# Fitting a nanobody to a helix-and-loop site on a Bipolaris CFEM protein

This site on a CFEM domain-containing protein from Bipolaris posed a mixed chemical problem. Its helices placed charged lysines beside greasy leucines, while the adjoining loop, rich in glycine, offered much of its surface as bare backbone. A nanobody had to accommodate charge, nonpolar surface and peptide groups together.

Target sequence: MHFTSIATLFSVLAAANAQLTFNITRASAPGNMAKYRCLNNNKLKGWLPSCIYECQVQASMLDGCAAEDFACHCVNHYKYSKKLIEPCTVPPGLGGTGHCTVNDLYNARPVIDEMCNFYNATIYKSYEGCPQRLSRTVTYGIIMNEGVVITQ

Starting nanobody: QVQLVETGGGLVQPGGSLRLSCTASGYTSRFAFLNWVRQAPGKGLEWLSGIFQEDGETYYVDSVKGRFTISRDNAKNTLYLQMNSLQPDDTAVYFCARGPFPGDESWFYYWGQGTQVTVSS

A model of the two together, with the target as the first chain:
């Protein structure tokens, strides 16, 4: 009977799509839905050091997502954050090309990490009825306190 | 403190090939884009190709896809541009450049001196 298990089925689905990880308890914290509802670049600006603003906007246009679709940006966190934002913000003394101080980067990392933890868990729930354009290239199933498979 | 030096330019017949090199010195991160840009006589800068140094993902302007190939050797801190099927309108000074993004030279903060490529009979 067991030539295909539930874990095997999820593995087959994961082979076709990127796999997200998140902490559901932190993502579901009270106030997060209101905080991230209809998130756009103007709202995000208020949470980040100013040295990141232009870098974040440019990265949002280059990672293959609609610019204000943060569910999409957070699916490919490596491309959005490590590959596009970080090189633009890290100063020459640390090998980069930007002008953020170490303290700026320290303050910004938790903001982006918690934002992407929320969007990896909720995907487009916080965007219901919002005016911005969304790529909507992300779909998913969820298992409590575990990673999920996402269709791109 | 980062210095980039191009080599490999020269005179070539139409239909010929050249391989450009760009060697980096000074302290750099592999989390950067390396780019090739050219400037034809009397024209502005034209971005051609980029590569993310750490993972090797490549980007091309449509007009050079299939003829030009970007690559890098991280052990030698060297960027390459293989140019095939060269035509007279490929005549230009070719620059390598480093910055946080491909495709837009306003983001290229470190530039080489350029190397001349001339394609003529």

All structures and binding effects here were computed, not measured, and may be mistaken. Each round was compared with the baseline, meaning the best design up to that point. Numbering runs sequentially along each chain and follows no antibody scheme.

## Round 1: Gly99→Asn

Gly99, in the binder's CDR3, only grazed target Thr97. Asparagine there was predicted to be harmful. The variant had no reliable binding pose, perhaps because the loop needed glycine's small size or flexibility.

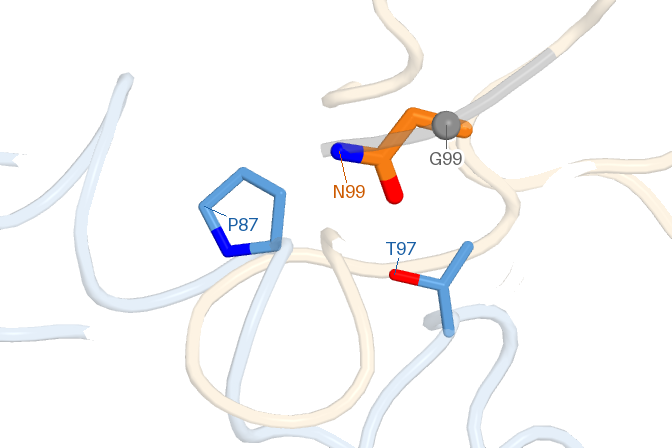
Gly99→Asn overlaid on the earlier pose, with the old residue gray, the new one orange, and target Pro87 and Thr97 blue. Throughout, dashed lines are the polar contacts of just the one model drawn; the description keeps to bonds found in a majority of the models.

## Round 2: Phe52→Trp

In CDR2, Phe52 rested against target Lys83. Enlarging it to tryptophan was expected to hurt, and no convincing complex emerged. An aromatic ring can cover lysine's hydrocarbon stem, but the indole may have been too bulky here.

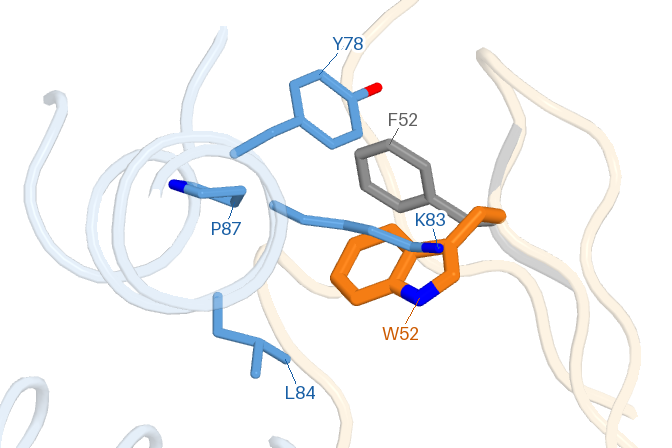
Phe52→Trp on the earlier pose, near target Tyr78, Lys83, Leu84 and Pro87.

## Round 3: Phe101→Tyr

CDR3's Phe101 nestled among target Gln58, Leu62, Leu84 and Cys88. Adding a hydroxyl was predicted to be harmful, leaving the pose uncertain. This largely nonpolar patch probably offered the group neither room nor a good hydrogen-bond partner.

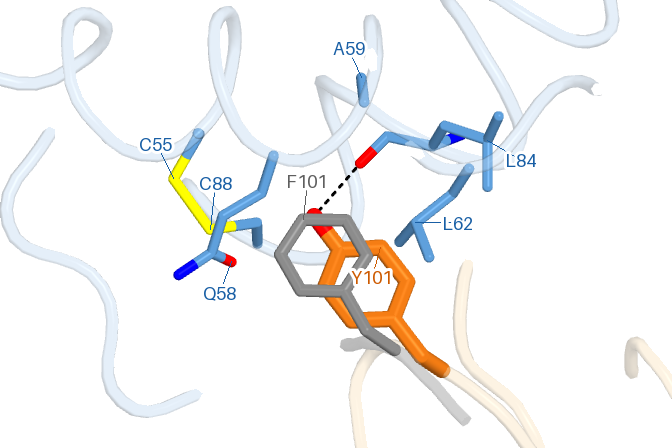
Phe101→Tyr among target Gln58, Leu62, Leu84 and Cys88.

## Round 4: Tyr27→Leu and Gly99→Tyr

Tyr27 in CDR1 lay against target Leu94 and Gly95, while binder Gly99 brushed target Thr97. Together, the replacements were expected to hurt. No dependable pose resulted. That fitted a need for glycine at 99, although the leucine could also have been responsible.

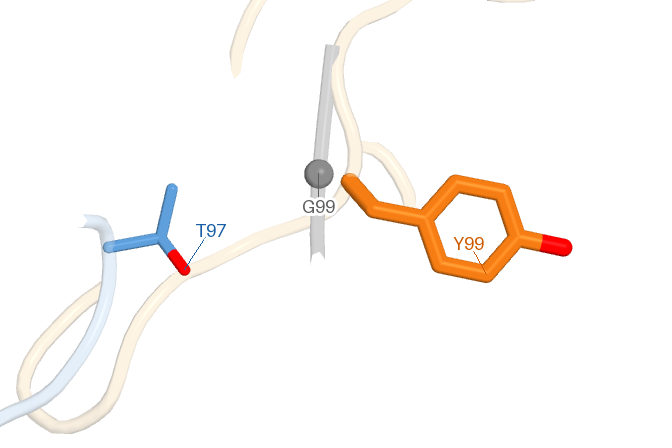
Gly99→Tyr on the earlier pose, beside target Thr97.

## Round 5: Tyr27→Leu and Trp107→Ser

Binder Tyr27 covered target Leu94 and Gly95, and CDR3's Trp107 met target Glu54, Gln58 and Cys88. Shrinking both was predicted to be harmful. The nanobody could not be placed reliably, plausibly because too much aromatic packing surface was gone.

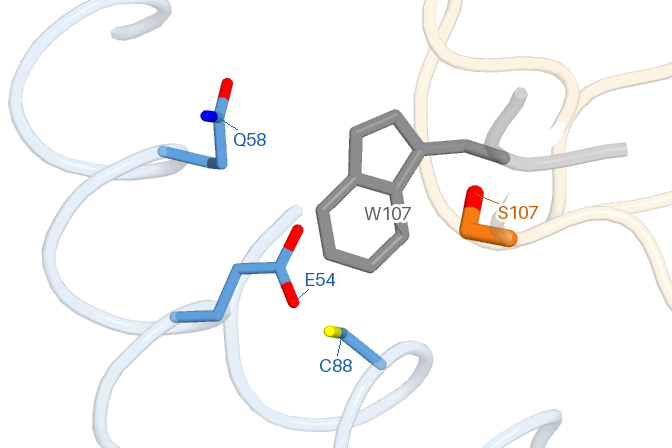
Trp107→Ser beside target Glu54, Gln58 and Cys88.

## Round 6: Arg98→Asn and Pro100→Val

Within CDR3, Arg98 hydrogen-bonded to the backbone of target Gly95, and Pro100 leaned on target Cys88 and Thr97. This pair of changes was expected to hurt and gave no clear pose. Losing arginine's reach, proline's rigidity or both might explain it.

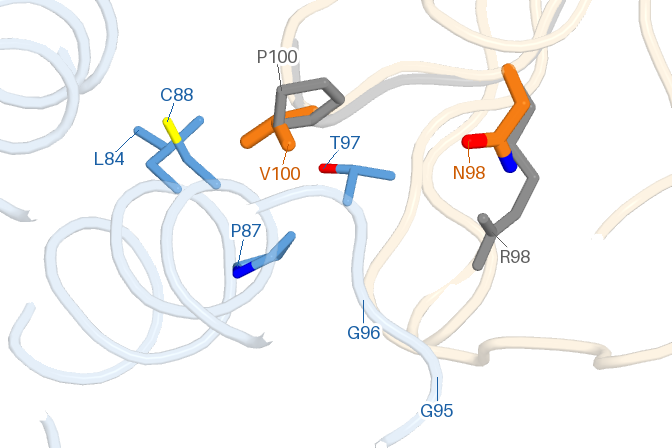
Arg98→Asn and Pro100→Val on the earlier pose, near target Cys88, Gly95 and Thr97.

## Round 7: Tyr59→Glu

CDR2's Tyr59 made only glancing contact with target Lys79 and Lys83. Glutamate was predicted to be harmful despite those positive neighbors. No trustworthy pose showed why, though another acid may have been unwelcome beside the binder's Glu54, Asp55 and Glu57.

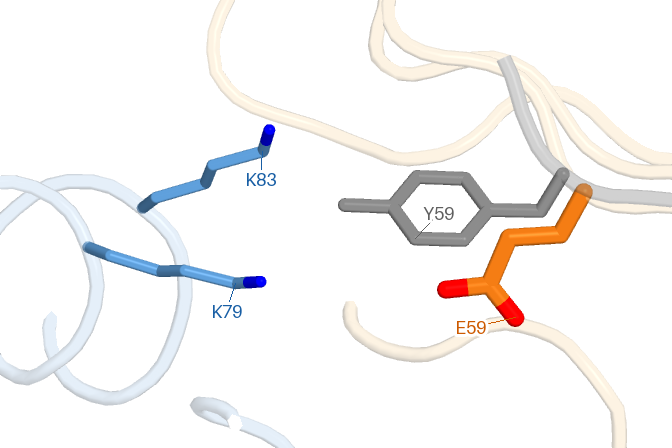
Tyr59→Glu beside target Lys79 and Lys83.

## Round 8: Phe33→Trp

Phe33 in CDR1 sat against target Lys83 and Leu84. Tryptophan was predicted to be helpful, and this variant replaced the starting design as the baseline.

Trp33 gave up the Leu84 contact but stayed against target Lys83 and hydrogen-bonded to its backbone. The indole NH, a donor that phenylalanine lacks, likely made the difference. Elsewhere, binder Tyr59 gained a hydrogen bond to target Lys79, and binder Arg98 and Tyr110 replaced Tyr109 against target Thr97.

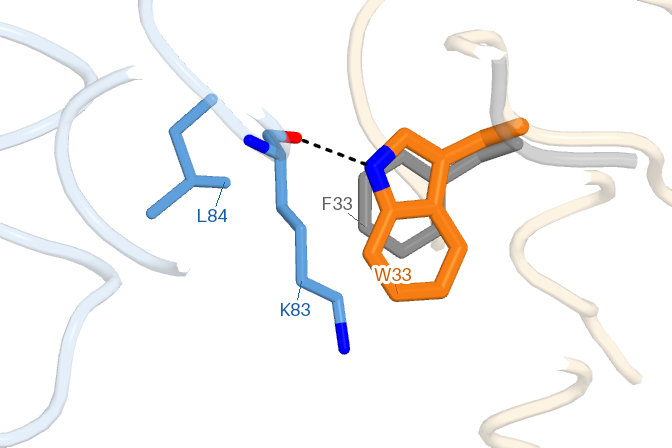
Phe33→Trp beside target Lys83 and Leu84.

## Round 9: Tyr27→Arg and Thr28→Gln

Binder Tyr27 rested on target Leu94 and Gly95, and its neighbor Thr28 skimmed that glycine. Replacing both was expected to hurt.

Arg27 moved to target Pro92, and Gln28 found no lasting partner. Binder Phe31 took over Ser29's packing and backbone hydrogen bond with target Gly95, while binder Glu54 lost its bond to target Tyr78. The shift suggested that the original residues helped position CDR1.

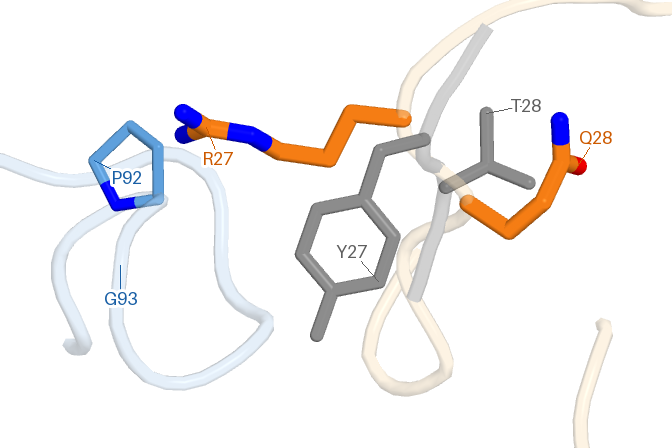
Tyr27→Arg and Thr28→Gln near target Pro92 and Gly93, with the old binder overlaid on the new pose.

## Round 10: Phe52→Tyr and Glu54→Asn

Binder Phe52 touched target Lys83, and binder Glu54 hydrogen-bonded to target Tyr78. The double change was predicted to be very harmful. It yielded no credible pose, and this round alone could not separate the added hydroxyl from the lost charge.

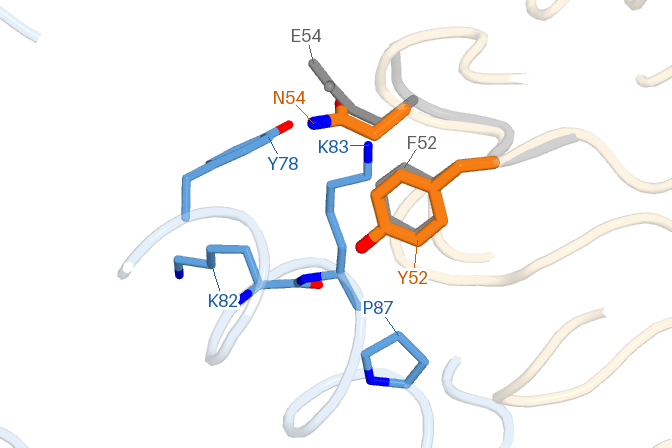
Phe52→Tyr and Glu54→Asn on the earlier pose, near target Tyr78, Lys82, Lys83 and Pro87.

## Round 11: Phe52→Tyr

Here only the binder's ring against target Lys83 changed. Tyrosine alone was expected to hurt badly, again leaving the pose unresolved, so the hydroxyl sufficed for a large loss. Both tyrosine and tryptophan exceed phenylalanine in size, which suggested a tight space.

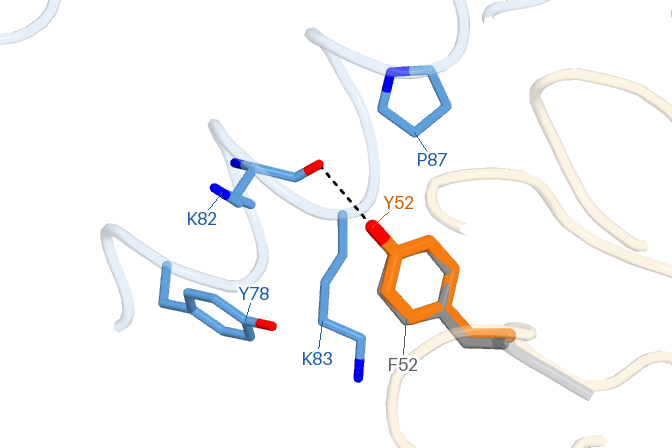
Phe52→Tyr near target Tyr78, Lys82, Lys83 and Pro87.

## Round 12: Ser29→Tyr and Pro100→Tyr

Binder Ser29 lay against target Gly95, their backbones hydrogen-bonded, while binder Pro100 touched target Pro87 and Cys88. Two tyrosines were predicted to be severely harmful. No stable placement was found, and either ring could have crowded a close approach.

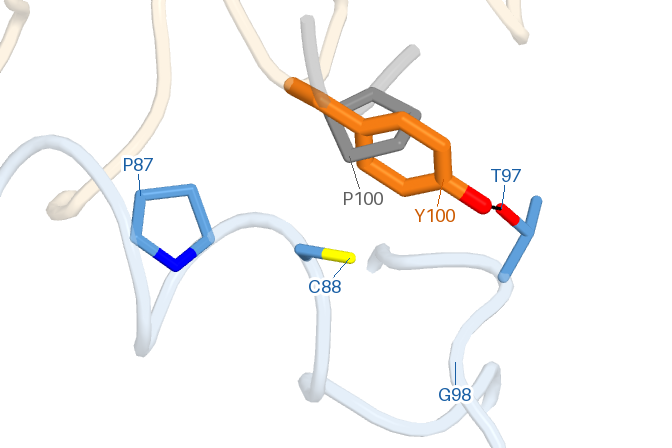
Pro100→Tyr near target Pro87, Cys88, Thr97 and Gly98.

## Round 13: Asp104→Lys and Trp107→Tyr

In CDR3, Asp104 had no consistent partner, and Trp107 now leaned on target Gln58. The two changes were expected to help, and both entered the baseline.

Lys104 hydrogen-bonded to target Gln58 and lay against target Leu62, while Tyr107 kept the Gln58 contact. Binder Tyr109 settled onto target Pro92 and Thr97, as binder Arg98 released target Gly95 and Thr97. Lysine's long stem and polar tip plausibly suited the mixed surface, but neither change was tested alone.

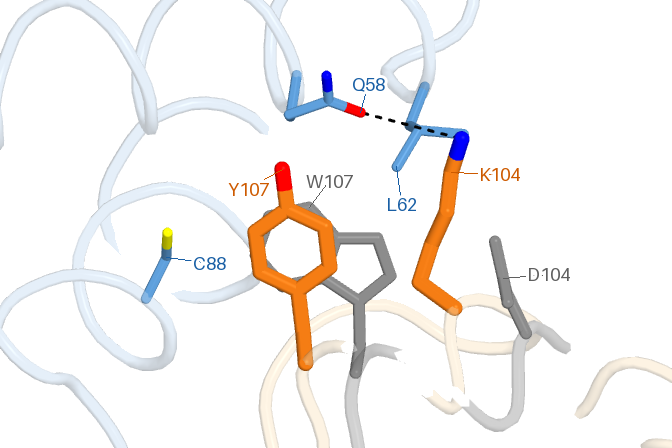
Asp104→Lys and Trp107→Tyr near target Gln58, Leu62 and Cys88.

## Round 14: Tyr109→Arg

CDR3's Tyr109 contacted target Pro92 and Thr97. Arginine was predicted to be helpful and was carried forward.

Arg109 preserved both contacts and added a hydrogen bond to the backbone of target Gly98, although binder Phe31 left target Glu86. Arginine probably packed much as the ring had while bringing a donor within reach of a loop carbonyl.

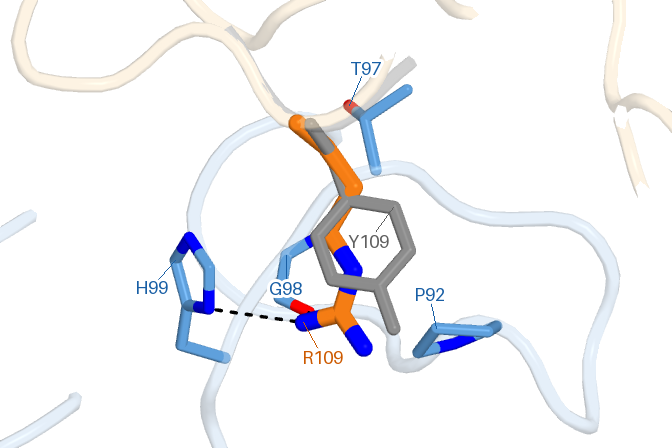
Tyr109→Arg beside target Pro92, Thr97, Gly98 and His99.

## Round 15: Tyr27→Gln

Binder Tyr27 still covered target Leu94 and Gly95. Swapping in glutamine was expected to hurt greatly.

Gln27 shifted to target Pro92, and binder Phe31 again took Ser29's backbone bond with target Gly95. Binder Arg109 lost its hold on target Pro92 and Gly98. This single change suggested that the tyrosine kept both CDR1 and CDR3 aligned with the target loop.

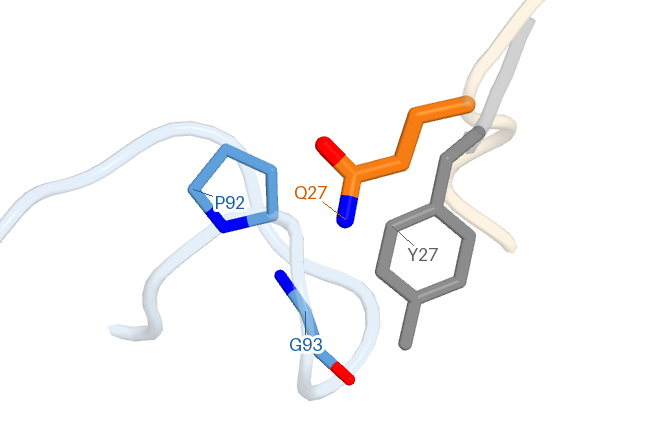
Tyr27→Gln near target Pro92 and Gly93, with the old binder overlaid on the new pose.

## Round 16: Tyr27→Ser and Phe101→Glu

Binder Tyr27 met target Leu94 and Gly95, while binder Phe101 occupied the patch around target Leu62 and Leu84. Replacing both rings was predicted to be highly harmful.

Neither new residue maintained contact, and binder Trp33 and Tyr59 lost target Lys83 and Lys79, respectively. Serine likely offered too little surface, and burying a carboxylate among leucines is costly, but their separate effects were unknown.

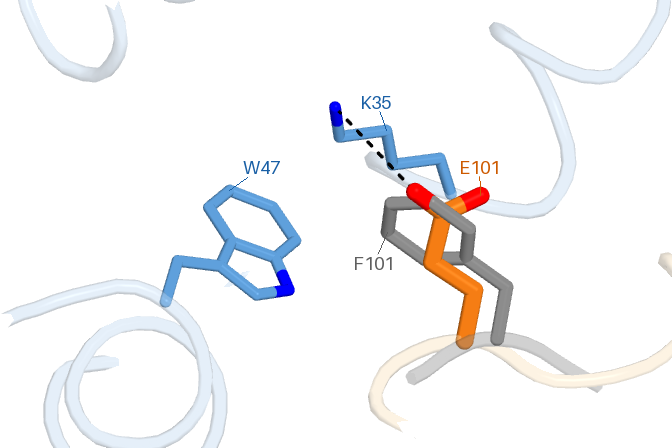
Phe101→Glu with target Lys35 and Trp47, the old binder overlaid on the new pose.

## Round 17: Glu54→Ala

The binder's Glu54 hydrogen-bonded to target Tyr78. Trimming it to alanine was predicted to be harmless but offered no clear gain, so the baseline kept glutamate.

Ala54 scarcely reached that tyrosine, while binder Phe31 gained contact with target Glu86, and binder Trp33 with target Pro87. The hydrogen bond may have been worth little, or the new packing may have compensated.

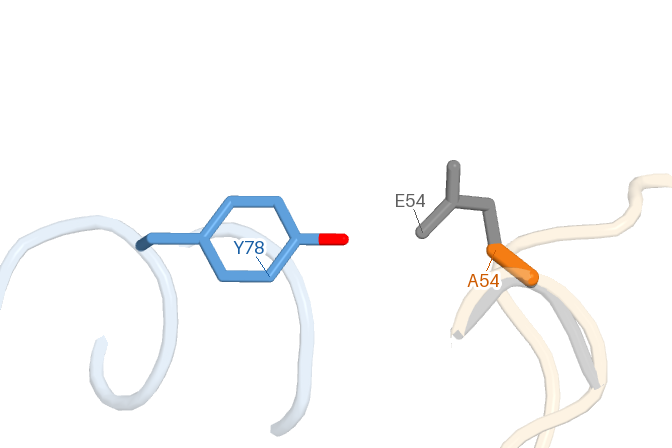
Glu54→Ala beside target Tyr78.

## Round 18: Phe101→Leu and Tyr107→Phe

Binder Phe101 contacted target Gln58, Leu62, Leu84 and Cys88, with binder Tyr107 sharing that glutamine. These substitutions were expected to hurt.

Leu101 only brushed target Gln58, and Phe107 made no persistent contact. Hydrophobicity alone seemed insufficient: leucine may have lacked the reach, although the missing hydroxyl at 107 could also have mattered.

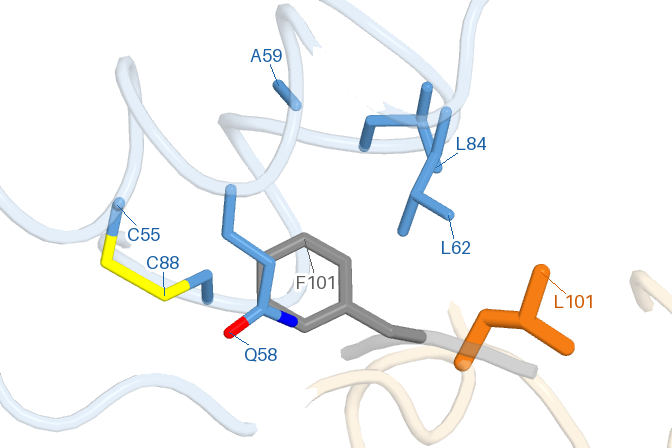
Phe101→Leu among target Gln58, Leu62, Leu84 and Cys88.

## The resulting design

The best design came from round 14 and carried Phe33→Trp, Asp104→Lys, Trp107→Tyr and Tyr109→Arg. It was predicted to be far better than the start, with a confidently modelled interface.

Final sequence: QVQLVETGGGLVQPGGSLRLSCTASGYTSRFAWLNWVRQAPGKGLEWLSGIFQEDGETYYVDSVKGRFTISRDNAKNTLYLQMNSLQPDDTAVYFCARGPFPGKESYFRYWGQGTQVTVSS

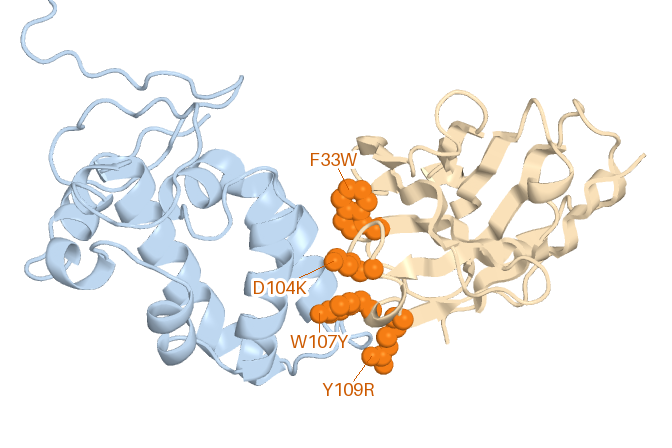
The final complex, with the target pale blue, the binder pale orange, and side chains differing from the start as orange spheres.

## What this target asked of a binder

The predictions favored closely fitted aromatics: Tyr27 on target Leu94 and Gly95, Phe52 on target Lys83, and Phe101 in the patch around target Leu62 and Leu84. They also rewarded side chains that combined packing with a hydrogen bond to the target's backbone, as Trp33 did at Lys83 and Arg109 at Gly98.

Binder Lys104 and Tyr107 were favored as a pair near target Leu62 and Gln58. The target's Lys79 and Lys83 were met by binder Tyr59 and by salt bridges from Asp55 and Glu57, two acids that were never varied. The binder's Glu54 appeared dispensable.

In the binder, the predictions argued against hydroxyls on Phe52 or Phe101, extra bulk at 52, glutamate at 59 and removal of the ring at 27. They also favored leaving the compact Gly99 alone, and more tentatively Ser29 and Pro100, which changed only alongside other residues.